Design review of a minibinder against a COQ10 START domain protein

An arginine stands out from a helix on this target, beside a strand whose backbone is open to pairing. The target is a coenzyme Q-binding protein COQ10 START domain-containing protein from Rhodospirillales, and the binder has 78 residues. All structures and binding outcomes here are a model's predictions, and none has been measured.

Target sequence: MFDLVADVQRYPEFLPTWQAVRVRNTKDDGYDTDQVVRLGPVRHTFTTHTQLSAPNAIRVQSSQAPFRQFELLWTFDVADDGGCLITLDVTFELRSRALSALGMLLSRDSVDRMITAFEDRAHRMYGPPANTSHDC

Starting design: MLIRVRFQFKTKEGNKRLIRVPVTLIDKDEGIEFVVEASYEKTKDEIKLIDEKIKVNKKVSKKKYEELEKLAKEFLKN

Folding the sequences together gives this model.
């Protein structure tokens, strides 16, 4: 799962919300992106800085409009019962004009659809998961 | 206002998924911390709300409470 979430260049192939992604300044521990997403009839562009801590965490930051402050953290762990625990932790400072776009992208329904799309892509690429932490 | 939304997805055997979504709103000017925590169970075709708790760190007016609840629930929409 970490590898699929970290490979943002592939998002337009299987995540309908993502229209385009450009990756810049790739290093072993991170990269920068320019992303275009479509939320309803509107396209939004944003720039992020991503830090990678393989295989457990991905930290994404943006200081550019529409966000005054934005930080996102993906984590991937094995739960106590041997299942998969995926956490998406988002912190941002609200601007009034940005609320509906954020609600479209960061609602419970939207994030569940995105996780399901990642899981479906993992099945197509690697087959059904074994009961291990890397099959999250 | 500072907003923190956390989505926790726990996948269990038998195609069930537990989804926990704590939404925290922090109004630094008024010192308010308002938390809505929703928990869901997802089966193959259905997501059901199984618990919802609201916590606030101090007494707020009815109008303020309704504004905060409306905002937090934007992130809990289907």
């Amino acid at each position: 799962m970490f590898d699929l979430v970290a490979d943002v260049q592939r998002y337009p192939e299987f995540l309908p919300t993502w229209q385009a992604v450009r990756v810049r300044n790739t290093k072993d521990d991170g990269y920068d992106t320019d992303q275009v997403v479509r939320l309803g009839p509107v396209r939004h562009t944003f720039t992020t800085h991503t830090q990678l801590s393989a295989p457990n965490a991905i930290r994404v930051q943006s200081s550019q409009a529409p966000f005054r402050q934005f930080e996102l953290l993906w984590t991937f762990d094995v739960a106590d019962d041997g299942g998969c625990l995926i956490t998406l932790d988002v912190t941002f400072e609200l601007r009034s004009r940005a609320l509906s776009a954020l609600g479209m992208l960061l609602s419970r329904d939207s994030v569940d659809r995105m996780i399901t799309a990642f899981e479906d892509r993992a099945h197509r690429m690697y087959g059904p998961p074994a009961n291990t932490s890397h099959d999250c | 206002m500072l907003i923190r939304v956390r989505f926790q997805f726990k996948t269990k055997e038998g195609n069930k998924r537990l989804i926990r979504v704590p939404v925290t709103l922090i109004d630094k000017d008024e010192g308010i911390e308002f938390v809505v925590e929703a928990s869901y169970e997802k089966t193959k075709d259905e997501i059901k709300l199984i618990d919802e708790k609201i916590k606030v760190n101090k007494k707020v007016s009815k109008k303020k409470y309704e504004e905060l609840e409306k905002l937090a629930k934007e992130f809990l929409k289907n």

In what follows, residues numbered up to 78 are the binder's and higher numbers are the target's. The arginine is target Arg108, surrounded by binder Phe7, Val21, Tyr40 and Ile47. The binder's first strand pairs with the target from Cys84 to Leu94, while its helix rests against Leu99, Leu102 and Leu106.

Round 1 changes Leu2 to Met, Phe7 to Gln, Tyr40 to Phe and Leu71 to Gln. Leu2 lies on Thr91 and Glu93, Phe7 sits among Leu88, Leu106, Ser107, Arg108 and Val111, Tyr40 touches Arg108, and Leu71 touches Leu99. The result is a predicted loss against the starting design. Gln7 hydrogen bonds to the Leu106 backbone but packs only against Val111, and Met2 leaves Glu93. Putting polar amides against greasy surfaces at 7 and 71 may be the cost, though no change is isolated.

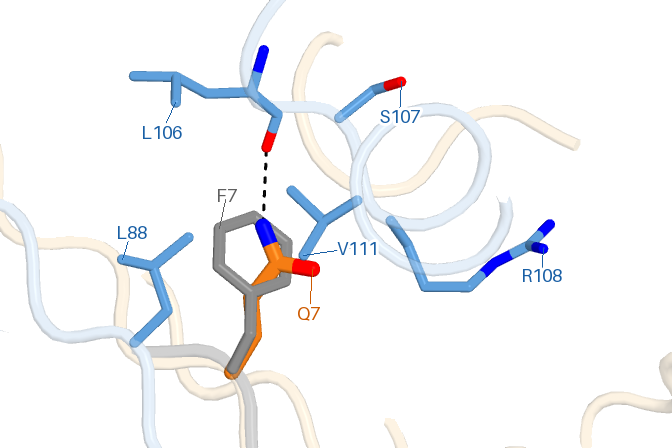
Phe7 to Gln near Leu88, Leu106, Ser107, Arg108 and Val111, with the old side chain gray, the new one orange and target residues blue. The close-ups each come from a single predicted structure, whose polar contacts are dashed; a bond that most other predictions lack is treated as absent in the text.

Round 2 changes Ala38 to Ser, at a third-strand position with no lasting target contact. This is predicted to be tolerated. Serine also stays clear of the target, and the starting design remains the best so far.

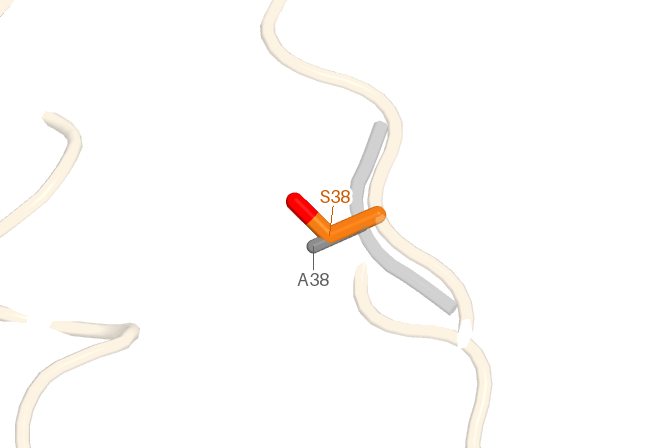
Ala38 to Ser, with no target residue near enough to draw.

Round 3 changes Lys10 to Gln. The lysine, in the first strand, touches Ala79 and forms a salt bridge with Asp81. Predicted binding is about the same, and the change is not kept. Glutamine holds on to Ala79 without the bridge, suggesting that this charge pair adds little.

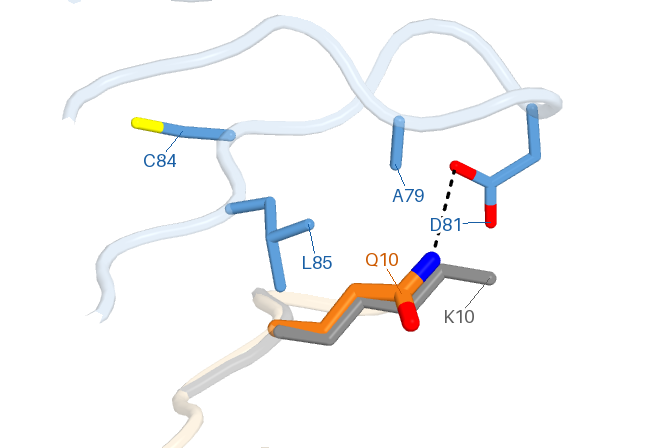
Lys10 to Gln near Ala79, Asp81, Cys84 and Leu85.

Round 4 changes Val5 to Ile, Lys42 to Arg, Asp51 to Glu and Leu71 to Ile. Val5 pairs with the Val90 backbone, Lys42 bonds to Asp112 and Thr116, Asp51 is off the interface, and Leu71 meets Leu99. Together they give a predicted gain, and all four are carried forward. Ile5 now reaches Phe92, while the other three keep their predecessors' roles. Nearby, Ile19 settles against Arg108 and Asp112, and Phe7 leaves Leu106. The extra carbon at 5 plausibly fills hydrophobic space, but the credit belongs to the set.

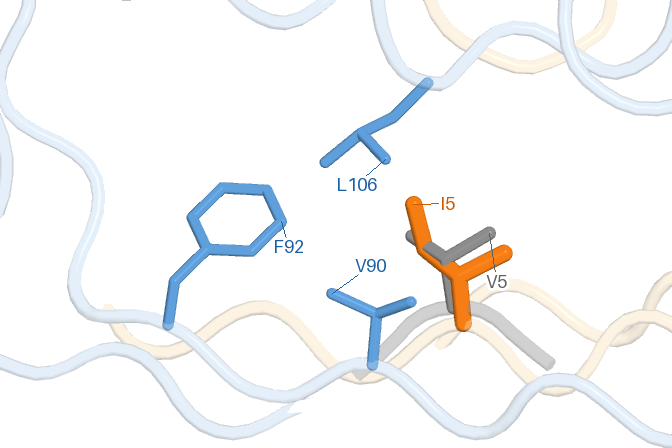
Val5 to Ile near Val90, Phe92 and Leu106.

Round 5 changes Ile5 to Ala, Ile71 to Val, Glu74 to Lys and Phe75 to Tyr. Ile5 touches Phe92, the helix residues all meet Leu99, and Phe75 also covers Phe92, Leu102, Gly103 and Leu106. The combination is predicted to be damaging relative to the round 4 design. Ala5 falls short of Phe92, Val71 loses the target, and Lys74 and Tyr75 shift toward Met104. Contacts with Leu94 disappear too. Smaller side chains and an added hydroxyl probably fit this hydrophobic patch less well.

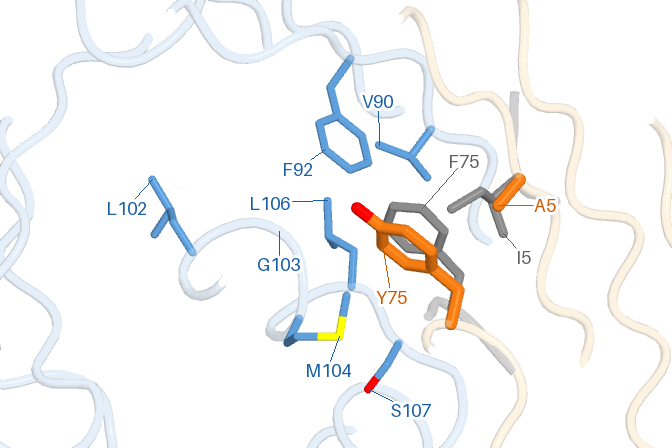
Phe75 to Tyr and Ile5 to Ala near Val90, Phe92, Leu102, Met104 and Leu106.

Round 6 changes Arg4 to Gln, Ile5 to Glu, Arg42 to Lys and Glu74 to Gln. The old side chains touch, in order, Thr91, Phe92, Asp112 with Thr116, and Leu99. A large predicted loss follows. Gln4 stays on Thr91, but Glu5 gives up Phe92, Lys42 keeps only its Asp112 salt bridge, and Gln74 moves to Met104. The strand again lets go of Leu94. The likeliest culprit is Glu5, since a carboxylate is costly to bury among nonpolar groups.

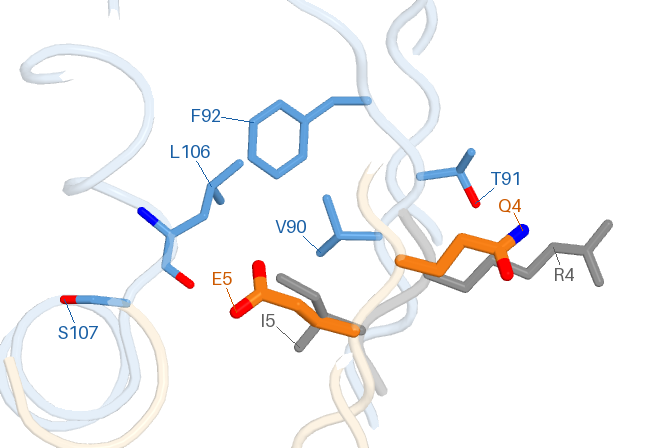
Ile5 to Glu and Arg4 to Gln near Val90, Thr91, Phe92 and Leu106.

Round 7 changes Arg4 to Met alone, where the arginine lies across Thr91. The swap is predicted to be tolerated but is not kept. Methionine makes the same contact, so this position seems to need no charge.

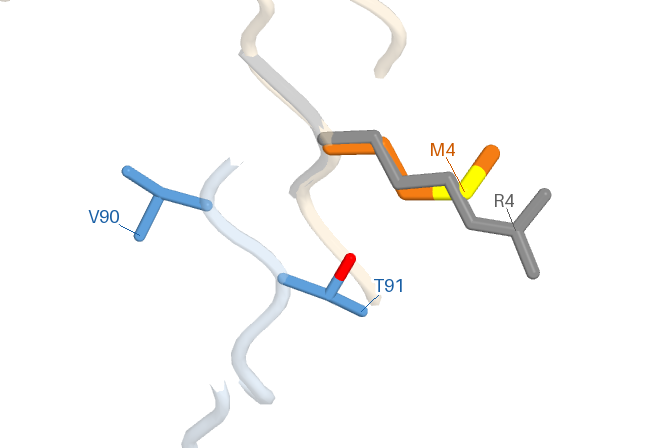
Arg4 to Met near Val90 and Thr91.

Round 8 changes Met1 to Ser, Arg42 to Lys, Ile47 to Leu and Ile71 to Arg. Met1 pairs with the Leu94 backbone, Arg42 bonds to Asp112 and Thr116, Ile47 flanks Arg108, and Ile71 touches Leu99. This set is predicted to be damaging. Leu47 stays on Arg108, but Ser1 loses the pairing, Lys42 loses Thr116, and Arg71 trades Leu99 for a place near the like-charged Arg97. A frayed strand end and charge repulsion could both contribute.

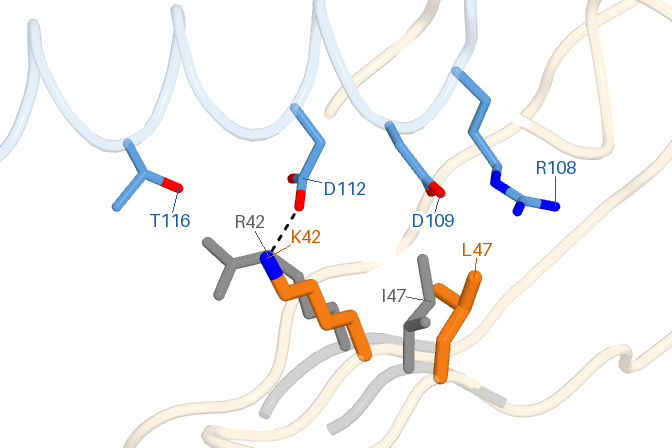
Arg42 to Lys and Ile47 to Leu near Arg108, Asp109, Asp112 and Thr116.

Round 9 changes Met1 to Arg, Arg4 to Met, Lys10 to Tyr and Ile19 to Arg. Beforehand, Met1 pairs with Leu94, Arg4 touches Thr91, Lys10 touches Ala79, and Ile19 lies against Arg108 and Asp112. The outcome is a large predicted loss. Tyr10 finds a hydrogen bond to Asp81, but Arg1 only grazes the target and Arg19 makes no lasting contact. Val21 also leaves Arg108. Met4 was tolerated alone, so suspicion falls on the others, particularly a positive charge introduced beside Arg108.

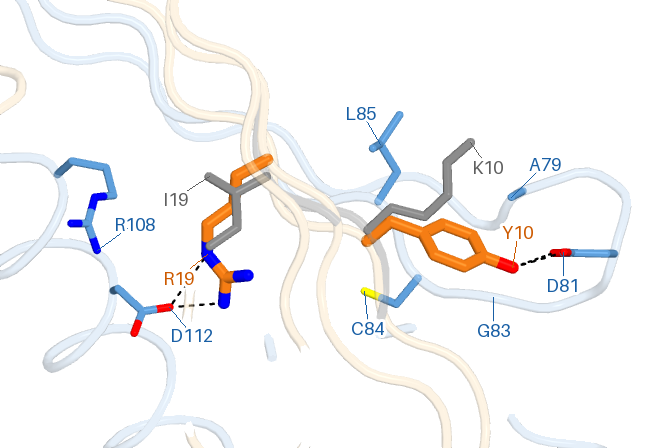
Lys10 to Tyr and Ile19 to Arg near Ala79, Asp81, Gly83, Arg108 and Asp112.

Round 10 changes Ile47 to Val, on the fourth strand next to Arg108. The prediction is essentially unchanged, and the round 4 design stands. Valine still reaches the arginine, so the extra carbon appears dispensable.

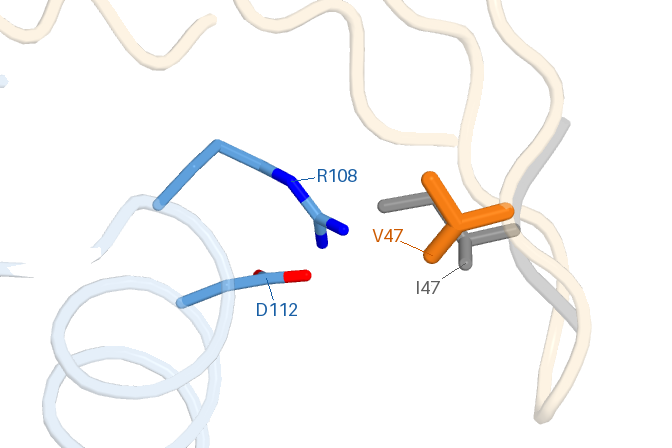
Ile47 to Val near Arg108 and Asp112.

Round 11 changes Phe9 to Leu, Arg17 to Ala, Tyr40 to Leu and Leu76 to Phe. Phe9 covers Val111, Asp112 and Ile115, while Arg17 forms salt bridges with Asp112 and Glu119 and a hydrogen bond to Thr116. Tyr40 lies against Arg108, which Leu76 only brushes. The set is predicted to be very damaging. Of the helix contacts, Leu9 keeps only Ile115 and Ala17 keeps none. Leu40 still meets Arg108 and Phe76 gains a backbone hydrogen bond to it, which apparently cannot offset the lost packing and charge pairing.

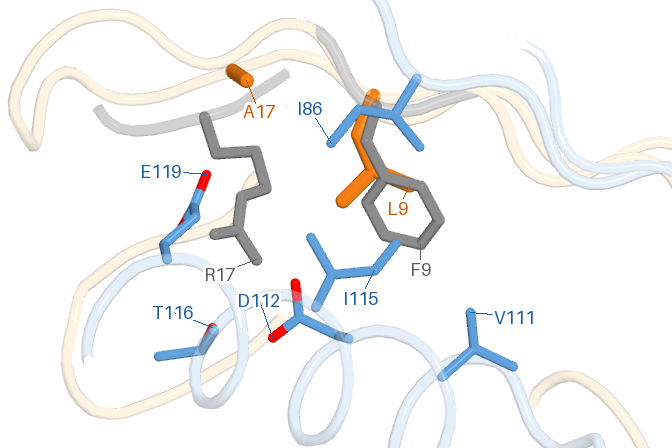
Phe9 to Leu and Arg17 to Ala near Val111, Asp112, Ile115, Thr116 and Glu119.

Round 12 changes Phe7 to Met, where the ring sits among Leu88, Ser107, Arg108 and Val111. This is predicted to be advantageous and gives a new best design so far. Methionine keeps the backbone pairing with Leu88 and the helix contacts, though it no longer packs against Leu88. A flexible nonpolar chain may settle more easily here, but the contacts do not explain the gain.

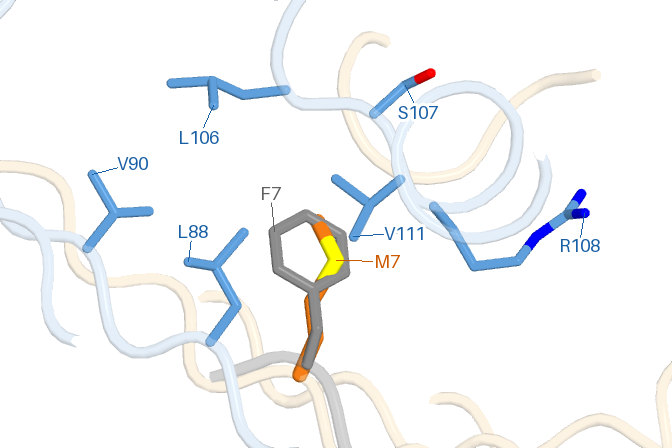
Phe7 to Met near Leu88, Ser107, Arg108 and Val111.

Round 13 changes Ile3 to Thr, Phe9 to His, Arg17 to Asn and Arg42 to Ser. Ile3 touches Phe92 and Leu94, Phe9 covers Val111, Asp112 and Ile115, and both arginines bond to Asp112 and Thr116, with Arg17 also reaching Glu119. The predicted loss against the round 12 design is large. Thr3 leaves Leu94, His9 leaves Val111, and Asn17 loses the target. His9 and Ser42 each hydrogen bond to Asp112, but neutral partners are probably poor substitutes for salt bridges on this acidic face.

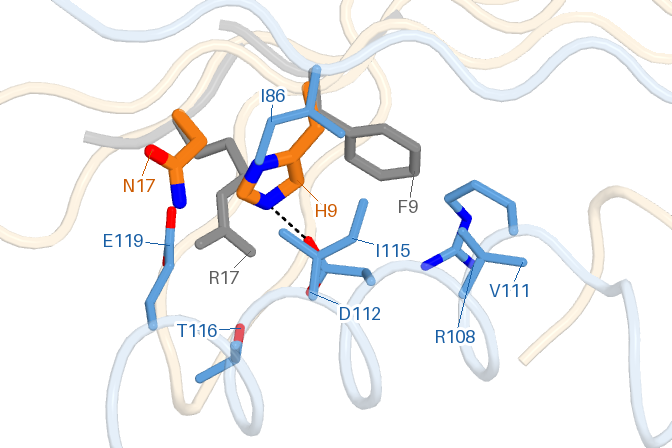
Phe9 to His and Arg17 to Asn near Val111, Asp112, Ile115, Thr116 and Glu119.

Round 14 changes Met7 back to Phe, Thr11 to Asn, Pro22 to Arg and Ile47 to Val. Met7 meets Ser107, Arg108 and Val111, Thr11 bonds to the Cys84 backbone and Glu119, Pro22 has no steady partner, and Ile47 touches Arg108. The result is a predicted gain, and all four are kept. Phe7 regains Leu88 packing, Asn11 keeps only Glu119, Val47 stays on Arg108, and Arg22 remains off the interface. Since Met7 was favored earlier and Val47 was neutral, the gain may come from position 11 or 22. Removing proline could regularize the second strand, though this is not tested alone.

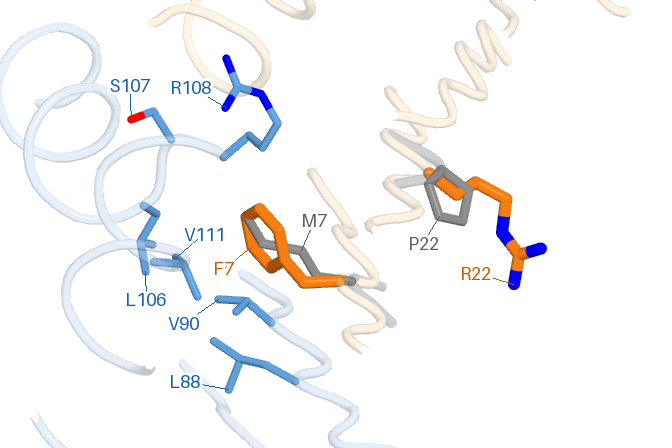
Met7 to Phe and Pro22 to Arg, with Leu88, Ser107, Arg108 and Val111 among the target residues drawn.

Round 15 changes Arg6 to Phe. The arginine lies over Thr87 and Asp89 and forms a salt bridge with the latter. This is predicted to be tolerated, leaving the round 14 design in place. The ring covers the same residues, and Arg4 takes up the bridge to Asp89, which may compensate.

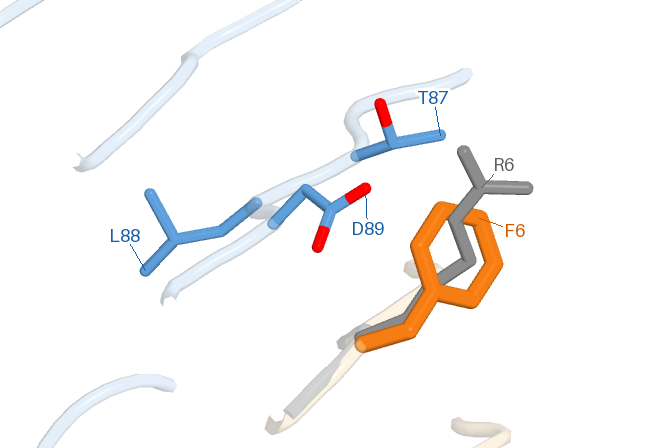
Arg6 to Phe near Thr87, Leu88 and Asp89.

Round 16 changes Arg42 to Lys, where the arginine bonds to Asp112 and Thr116. There is no predicted gain or loss to speak of, and arginine is retained. Lysine keeps the salt bridge and drops the Thr116 hydrogen bond. That bond therefore seems minor, and Lys42 is unlikely to explain the losses in rounds 6 and 8.

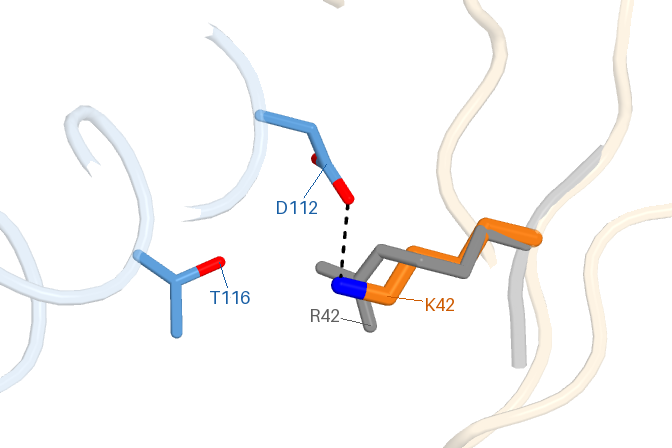
Arg42 to Lys near Asp112 and Thr116.

The best design overall comes from round 14, with a large predicted gain over the start and a confidently modelled interface. Its new residues are Ile5, Asn11, Arg22, Arg42, Val47, Glu51 and Ile71.

Final design: MLIRIRFQFKNKEGNKRLIRVRVTLIDKDEGIEFVVEASYERTKDEVKLIEEKIKVNKKVSKKKYEELEKIAKEFLKN

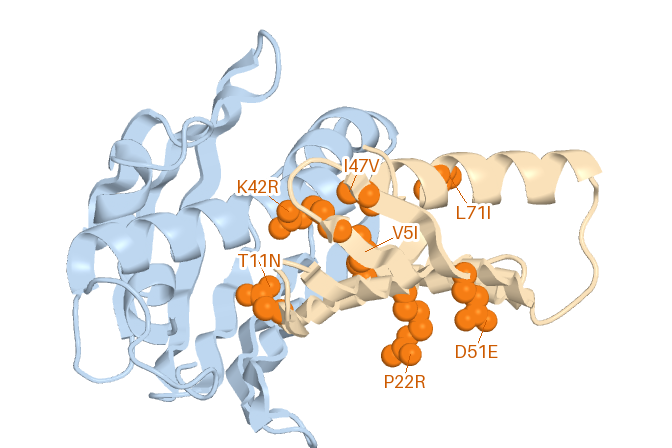
The final complex, with the target pale blue, the binder pale orange and side chains that differ from the start as orange spheres.

The predictions favor a binder whose first strand pairs with the target from Ile86 through Leu94, with Met1 holding the end. They favor hydrophobic side chains at 3, 5, 71 and 75 against the Phe92, Leu94 and Leu99 patch, Phe or Met at 7, and Phe at 9 over Val111 and Ile115. Arg108 is best flanked by uncharged residues at 19, 21, 40 and 47, while the acidic face around Asp112 and Glu119 suits Arg at 17 and either Arg or Lys at 42. Positions 4, 6, 10 and 38 each accept a substitution with little predicted effect. What to avoid is less certain, because every predicted loss involves several changes. The pattern argues against polar or undersized residues in the hydrophobic patches, positive charge at 19 or 71, and removing the charged partners of Asp112.